Engineer: The target is a cytochrome c domain-containing protein from Alphaproteobacteria, with this sequence: MNHIILSVCTVLLFTTAASADDAFLGKQSLISLGGKLYDNHWLQSERMPPSKSYPGYPEEIDFSSSDTWRCVACHGWDYRGADGHLGQQASSALFASLRDSAGKPADEIAAVLKSGIHKEITDVLQPGQIDALSVFISVGQHDIGQVLSDGKATGSPERGKDIFEGACVSCHQEDGKAYIQGEPGDKPALGWVAVNRPAQALHKIRNGVPGADMLSLRFLPEARVIDLLAYLQTLDTEVEQ

The starting design is a 71-residue minibinder: GYVIDLVQVKVEQDGKEYKAYEFPAHRVLFIIDDKGENVYLYNALTKKYHKVTPSLLKLVIEEAKKELEEQ

Backbone model:
């Protein structure tokens, strides 16, 4: 039987300040799960989505029929709905911004997720998953408008390289073109994603990926994750077979 | 925000003791092998290990120290 025996560190680095933030510490462990559920709660929950498109979902958006039932399909990787990237591609009453929900109490958000049009979408989720999604919407959203200047991440590519080598290279290799799962060439180079889909890249780096072993980097300050995004934008964007 | 609660701990597996850093708010541990050459990030929610570098752990520790000094 393996066991973990914990000895208290001889120096308690964070006792008083960490105690002031402890009301949200339990919620910190839920944010990455909430982000994976936002990405694809069907895949994260191992449940089958409907096979037909969500009623009235715009044909201009290049999602498969089943993918139109994901949170991201209506709210976007930038969480801006009609005010973000989705609204640039099509007009739809389904597209709503989540930006005004940032900072709201998680239980208020949970009530919305269990009502109205969301009830049919989220009824497969357990209460703990609703809580995780609610916490993500409240405190887990990135703000892509504060991250980019003219399409470029505002961080340090030099610091980002250290993080990429430390956390990413074992799976993606140095050129950012490898994936552990999938066929060679089936998935875009990380450089391409960082350049062309930076909000999506940032979301996945911060939360991990549903159905995969990609870790969440939320244990780093957001500024360091932005440094990583800046480095990824320097990688080659093309995949060769 | 970013939350720092990093605690230096010891862990045991198969009679061996390993130095580690626990991040309870994120439910992860950084476990250092007995030679100090490899670092593994253990996610307690998924029960999976991810090989990372010692330089990443050093960065994480440096960020924790900065937060403490700002208080």
């Amino acid at each position: 039987m393996n066991h973990i025996i914990l000895s208290v560190c001889t120096v308690l680095l964070f006792t008083t300040a960490a105690s002031a933030d402890d009301a949200f510490l339990g919620k910190q462990s839920l944010i990455s799960l909430g982000g994976k559920l936002y990405d694809n709660h069907w895949l994260q929950s191992e449940r089958m989505p409907p096979s037909k498109s969500y009623p009235g979902y715009p044909e201009e958006i290049d999602f498969s029929s089943s993918d139109t039932w994901r949170c991201v399909a209506c709210h976007g990787w930038d969480y801006r709905g009609a005010d973000g990237h989705l609204g640039q591609q099509a007009s739809s009453a389904l597209f709503a911004s989540l930006r005004d929900s940032a900072g709201k109490p998680a239980d208020e958000i949970a009530a919305v997720l269990k009502s109205g049009i969301h009830k049919e979408i989220t009824d497969v989720l357990q209460p703990g998953q609703i809580d995780a999604l609610s916490v993500f919407i409240s405190v887990g959203q990135h703000d892509i408008g504060q991250v980019l200047s003219d399409g470029k991440a505002t961080g340090s590519p030099e610091r980002g390289k250290d993080i990429f080598e430390g956390a990413c290279v074992s799976c993606h290799q140095e050129d950012g073109k490898a994936y552990i799962q999938g066929e060679p060439g089936d998935k875009p180079a990380l450089g391409w994603v960082a350049v062309n889909r930076p909000a999506q890249a940032l979301h996945k780096i911060r939360n991990g990926v549903p159905g995969a072993d990609m870790l969440s980097l939320r244990f780093l300050p957001e500024a360091r994750v932005i440094d990583l995004l800046a480095y990824l934008q320097t990688l080659d964007t093309e995949v060769e077979q | 925000g970013y939350v720092i609660d990093l605690v230096q701990v010891k862990v045991e597996q198969d009679g061996k003791e390993y130095k580690a850093y626990e991040f309870p708010a994120h439910r992860v541990l950084f476990i250092i092998d007995d030679k100090g050459e490899n670092v593994y990030l253990y996610n307690a929610l998924t029960k999976k290990y991810h090989k990372v570098t010692p330089s990443l752990l050093k960065l994480v520790i440096e960020e924790a120290k900065k937060e403490l000094e700002e208080q």

Where do they meet?

Analyst: The structures here are computed, so every effect on binding is a prediction, not a measurement. The site spans the target's stretch from Phe24 to Ser29, a helical patch including Ile163, Gly166 and Ala167, and a loop from Asp213 to Pro221, followed by Arg224. The binder faces these with its strands, loops and helix. Each mutant is made from the incumbent, the best design so far, and compared with it.

Engineer: Take Gln13Pro+Thr53Val. The binder's Gln13, in the first strand, grazes target His3. Its Thr53, in a loop, rests against target Gly166 and forms a backbone-to-backbone hydrogen bond with it.

Analyst: The pair is predicted to weaken binding greatly, and the starting design stays. No reliable pose emerges, so there are no new contacts to read. Proline removes a backbone NH that a strand may need, and valine trades threonine's hydroxyl for a methyl. Either could be responsible.

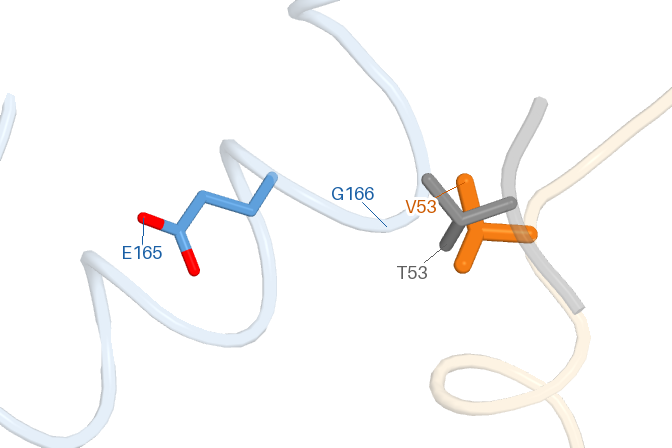
Thr53Val near target Glu165 and Gly166, with the old side chain in gray, the new one in orange and target residues in blue. Each close-up shows one of several predicted models, with close polar atoms joined by dashes; some don't hold up in repeat predictions, and the text doesn't count them.

Engineer: What about Lys10Glu? That first-strand lysine only brushes Ile5, Leu6 and Ser7 of the target.

Analyst: Predicted binding is about the same, and the replacement is not kept. Glu10 finds no stable partner, and binder Val9 leaves target Leu6 as the pose moves. Tolerating a charge reversal suggests that this position contributes little.

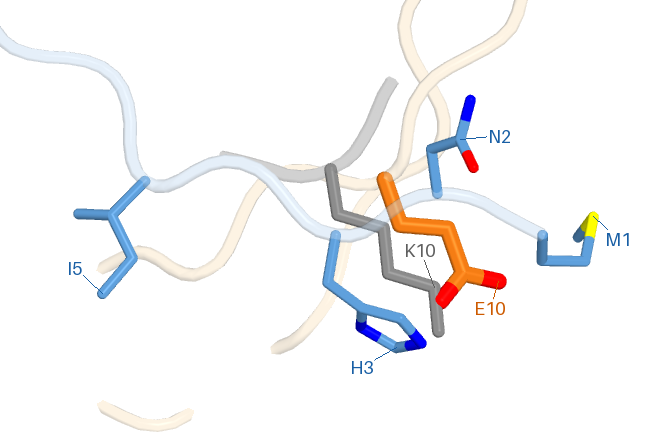
Lys10Glu with target Met1, Asn2, His3 and Ile5.

Engineer: And Asp14Asn, at a binder loop position with no lasting target contact?

Analyst: It ties with the incumbent in silico and is set aside. The pose moves, but Asn14 has no lasting contact either, so removing the charge probably changes little at the interface.

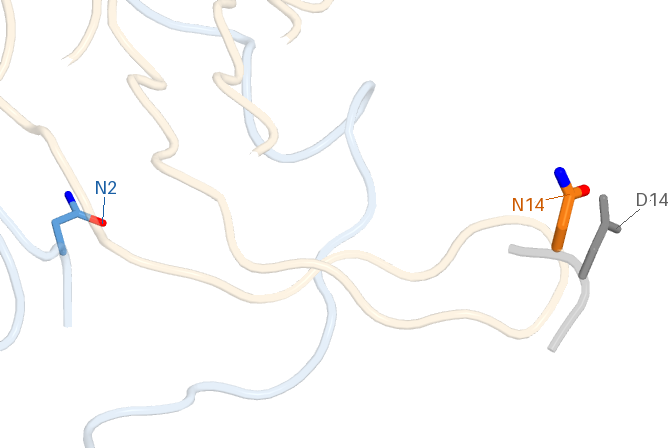
Asp14Asn with target Asn2.

Engineer: Val28Ile is in the binder's third strand, where the valine has no consistent contact with the target.

Analyst: This mutant outperforms the starting design in silico and becomes the incumbent. Ile28 reaches target Phe219, already surrounded by binder residues including Phe23, Phe30, Leu41 and Val60. In the adjusted pose, binder Leu59 gains target Leu220, while binder Val9 loses target Leu6. Isoleucine keeps the beta branching that suits a strand, and its extra carbon probably fills space beside the aromatic ring.

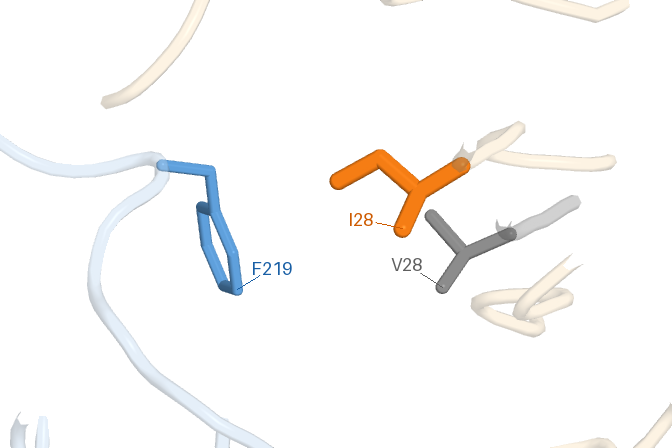
Val28Ile with target Phe219.

Engineer: Then Leu59Met, in the binder's helix. The leucine lies against target Ile163, Leu220 and Arg224.

Analyst: It is predicted to strengthen binding and is carried forward alongside Ile28. With a shift in pose, Met59 keeps Ile163 and Leu220 but loses Arg224. A flexible, unbranched chain may fit between those hydrophobic residues more comfortably, though the contacts alone don't explain the gain.

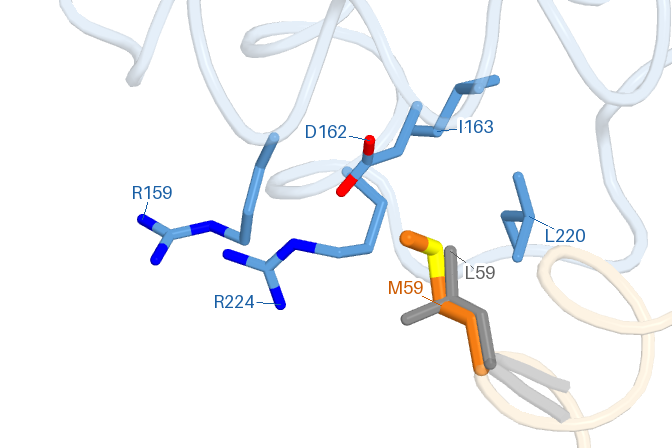
Leu59Met with target Arg159, Asp162, Ile163, Leu220 and Arg224.

Engineer: What does Thr53Ala do? The binder's threonine still has its packing and backbone hydrogen bond with target Gly166.

Analyst: It underperforms by a wide margin in silico and is dropped. The pose changes, yet Ala53 retains both interactions, so they don't account for the loss. Threonine's hydroxyl or branched shape may help organize the loop leading into the binder's helix.

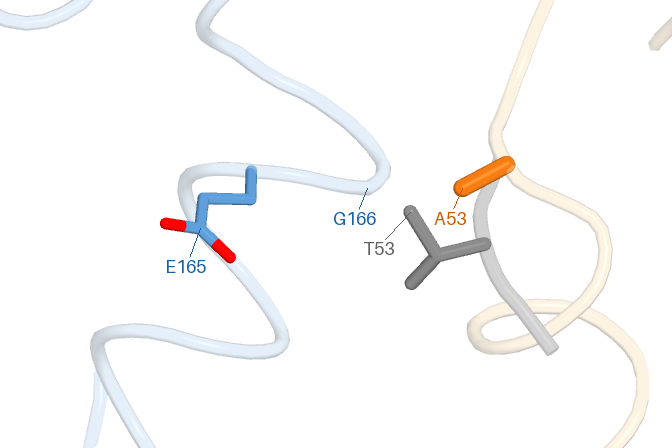
Thr53Ala with target Glu165 and Gly166.

Engineer: Consider Glu63Leu. This glutamate on the binder's helix contacts target Pro221 and Arg224, forming a salt bridge with the arginine.

Analyst: The prediction is weaker binding, so Glu63 stays. Leu63 keeps Pro221 but loses Arg224 entirely. As the binder moves, its Val3 leaves target Gln28 and its Leu41 leaves target Leu215. Binder His50 gains a hydrogen bond to the backbone of target Asp213, and binder Lys66 is no longer near the like charge of Arg224, but these apparently don't compensate. The likely cost is the salt bridge, which leucine cannot make.

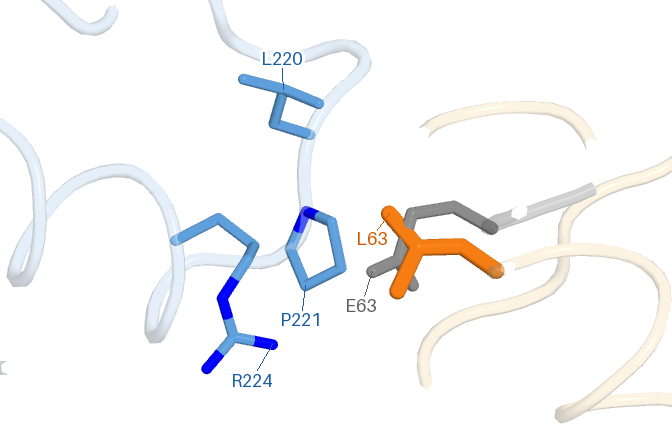
Glu63Leu with target Leu220, Pro221 and Arg224.

Engineer: How about Gly1Glu, at the binder's N-terminus? The glycine makes only glancing contact with target Gln28.

Analyst: Predicted binding is essentially unchanged, and the incumbent stands. In a shifted pose, Glu1 hydrogen-bonds to Gln28 through its backbone. That needs no particular side chain, which may be why the glutamate adds nothing.

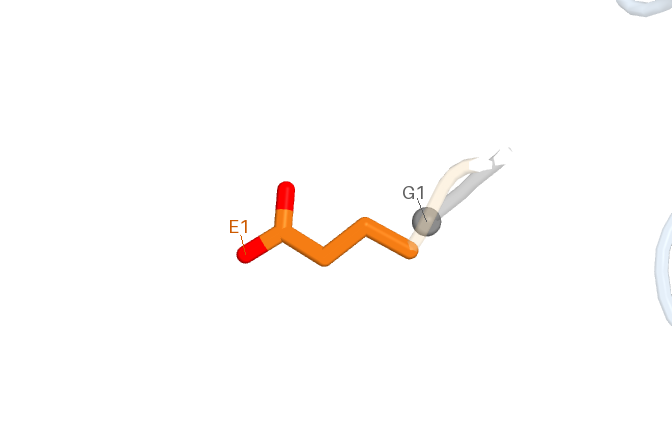
Gly1Glu, with no target residue close enough to be drawn.

Engineer: Thr53Glu returns to the binder threonine that sits against target Gly166 and bonds to its backbone.

Analyst: Binding is predicted to weaken sharply, and Thr53 remains. Glu53 keeps the packing and the backbone bond in an altered pose, just as alanine does. A small neutral residue and a long acidic one both fare badly, as does the pair containing valine. All lack threonine's hydroxyl, making it a plausible common factor, but no target contact confirms that.

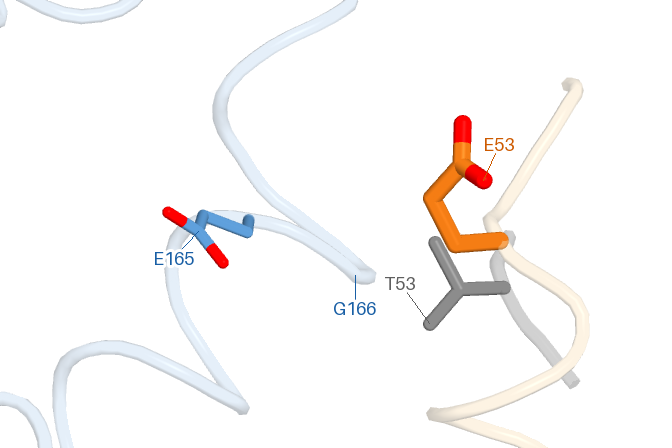
Thr53Glu with target Glu165 and Gly166.

Engineer: What happens with Leu45His? That binder loop leucine just skims target Ser29.

Analyst: The mutant underperforms in silico and is not adopted. His45 settles against target Leu25 and Leu33, while the pose shifts and binder Val3 loses target Gln28. A polar ring may be a poor partner for leucines, or the movement may cost more than the new packing returns.

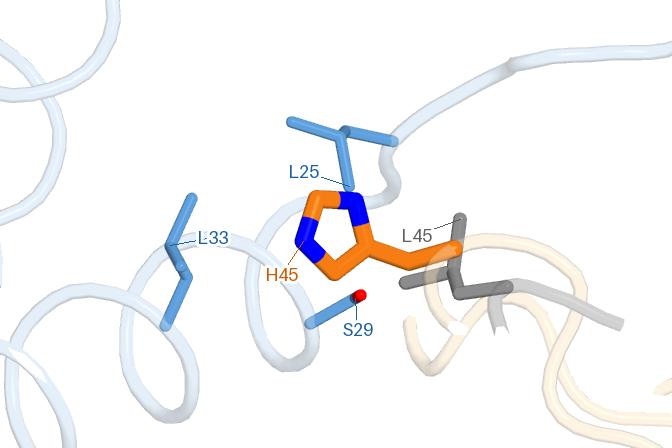
Leu45His with target Leu25, Ser29 and Leu33.

Engineer: Now Val3Leu+His50Tyr. Binder Val3, in the opening loop, leans on target Gln28. Binder His50, in the fifth strand, lies against target Asp213 and Leu215.

Analyst: Together they are predicted to weaken binding, and neither is kept. Leu3 hardly reaches Gln28. Tyr50 preserves the histidine's packing and adds a hydrogen bond to the Asp213 backbone. In the new pose, binder Ala25 loses its backbone bond with Gln28, and binder Leu56 loses target Ala167. Loosening around Gln28 could explain the result, but the two replacements can't be judged separately.

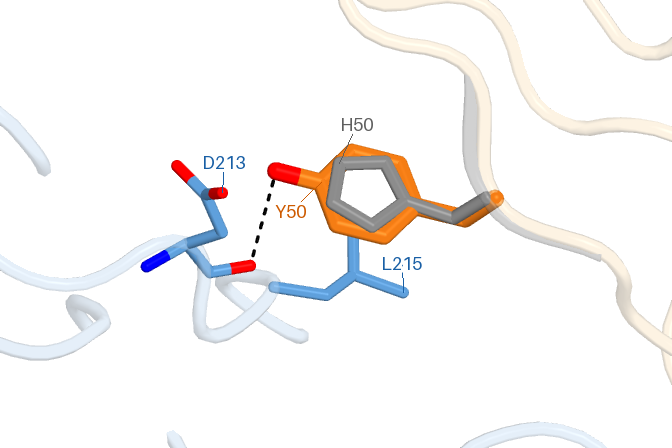
His50Tyr with target Asp213 and Leu215.

Engineer: And His26Trp? This binder loop histidine touches target Gln28, Arg218 and Phe219, spanning separate segments of the site.

Analyst: It underperforms the incumbent in silico, so the histidine stays. Trp26 keeps Gln28 and Phe219 and uses its backbone to bond to target Ser29, but loses Arg218. Binder Tyr2 also stops packing against target Phe219 and Leu220, and binder Val3 leaves Gln28. The larger ring seems to fit this junction less well, displacing the binder's N-terminal loop.

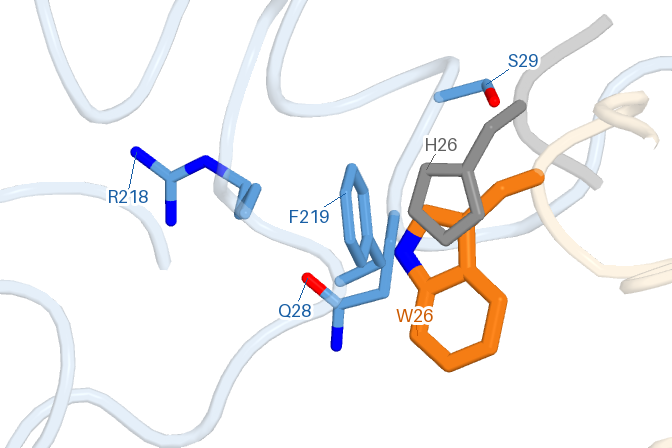
His26Trp with target Gln28, Ser29, Arg218 and Phe219.

Engineer: His26Ile+Lys48Arg changes that same histidine, with its contacts to Gln28, Arg218 and Phe219. It also changes the binder's fifth-strand lysine, which packs and forms a salt bridge with target Asp213.

Analyst: Weaker binding is predicted, and the pair is discarded. Arg48 preserves the lysine's interactions, while Ile26 is left grazing Phe219. The binder repositions: its Glu22 and Leu29 meet target Phe24, and its Arg27 bonds to the backbone of target Ala23. However, binder Tyr2 loses its packing and hydrogen bond with Phe219, and binder Val3 loses Gln28. The resemblance to the tryptophan mutant points toward losing His26 as the cause, though Arg48 is not tested alone.

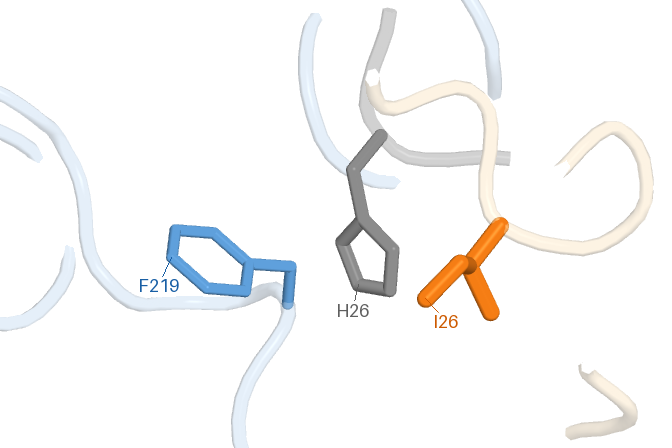
His26Ile with target Phe219, the old binder laid onto the new pose.

Engineer: What of Tyr2Trp? The binder's tyrosine lies along target Phe219, Leu220 and Pro221 and hydrogen-bonds to the Phe219 backbone.

Analyst: The two are about level in silico, so Tyr2 is retained. The pose shifts, but Trp2 keeps those interactions and adds a bond to the backbone of target Arg218. Either aromatic side chain offers a flat surface and a hydrogen-bond donor, which may be all this spot needs.

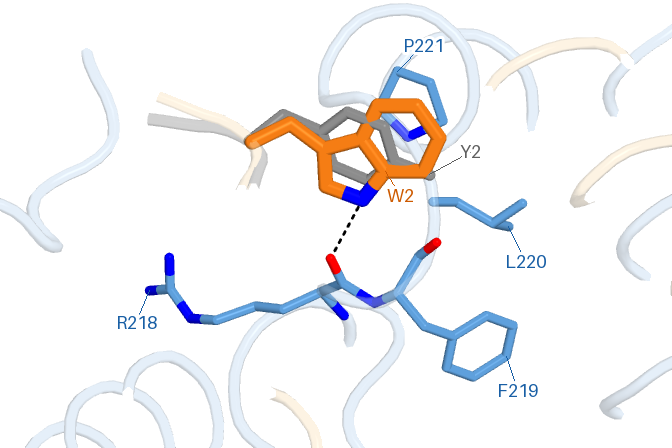
Tyr2Trp with target Arg218, Phe219, Leu220 and Pro221, the old binder laid onto the new pose.

Engineer: Take Ala25Ser+Arg27Asn. The binder's loop residue Ala25 makes backbone-to-backbone bonds with target Gln28 and Ser29 and packs against Gln28. Its Arg27, in the third strand, rests on Ser29.

Analyst: This pair is predicted to strengthen binding greatly and becomes the incumbent. Ser25 keeps the backbone bonds, though not the packing. Asn27 hydrogen-bonds to target Ser29 and to the backbone of target Phe24 and Gly26. With the pose adjusted, the backbone of binder His26 also bonds to Ser29. A short amide that can both donate and accept hydrogen bonds plausibly suits this exposed backbone better than a long arginine. Still, neither replacement is tested alone, so the credit belongs to the pair.

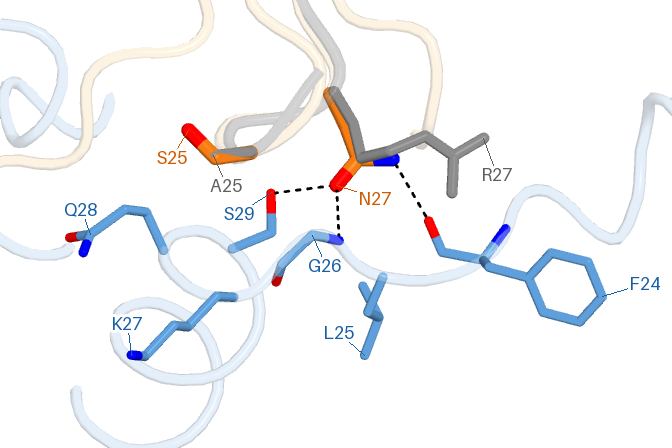
Ala25Ser+Arg27Asn with target Phe24, Leu25, Gly26, Lys27, Gln28 and Ser29, the old binder laid onto the new pose.

Engineer: Which design comes out best overall?

Analyst: The one carrying Ala25Ser+Arg27Asn+Val28Ile+Leu59Met. It far outperforms the start in silico, and its interface is predicted with confidence. Its sequence is: GYVIDLVQVKVEQDGKEYKAYEFPSHNILFIIDDKGENVYLYNALTKKYHKVTPSLLKMVIEEAKKELEEQ

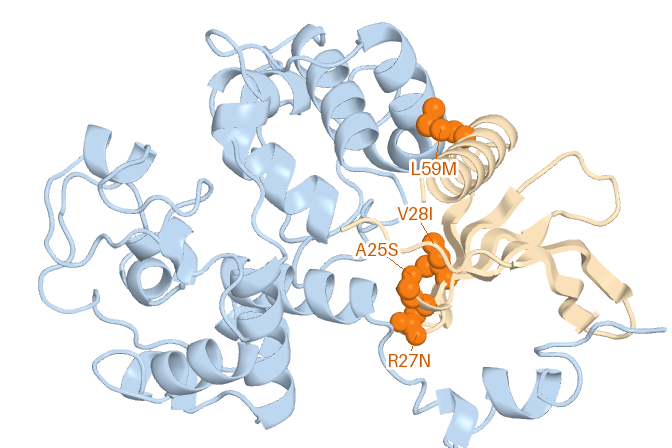
The whole final complex, with the target in pale blue, the binder in pale orange and side chains that differ from the start as orange spheres.

Engineer: So what does this target want from a binder?

Analyst: The predictions favor a hydrophobic enclosure for target Phe219, built from binder Phe23, Ile28, Phe30, Leu41, Leu56 and Val60, with tyrosine or tryptophan at position 2. They favor a flexible Met59 against target Ile163 and Leu220. Along the target's Phe24 to Ser29 stretch, they favor the small polar pair Ser25 and Asn27, with His26 between them reaching across to target Arg218 and Phe219.

They also favor keeping binder Thr53 at target Gly166 and an acidic residue at binder position 63 for target Arg224. Binder Lys48 pairs with target Asp213, though its value is not tested separately. Changes at binder positions 1, 10 and 14 make little predicted difference.

The things to avoid are replacing Thr53, trading the Glu63 salt bridge for a hydrophobic residue, and putting tryptophan at 26 or histidine at 45. Several weaker mutants gain a contact while loosening the binder's N-terminal loop, so the predictions favor additions that leave the existing fit intact.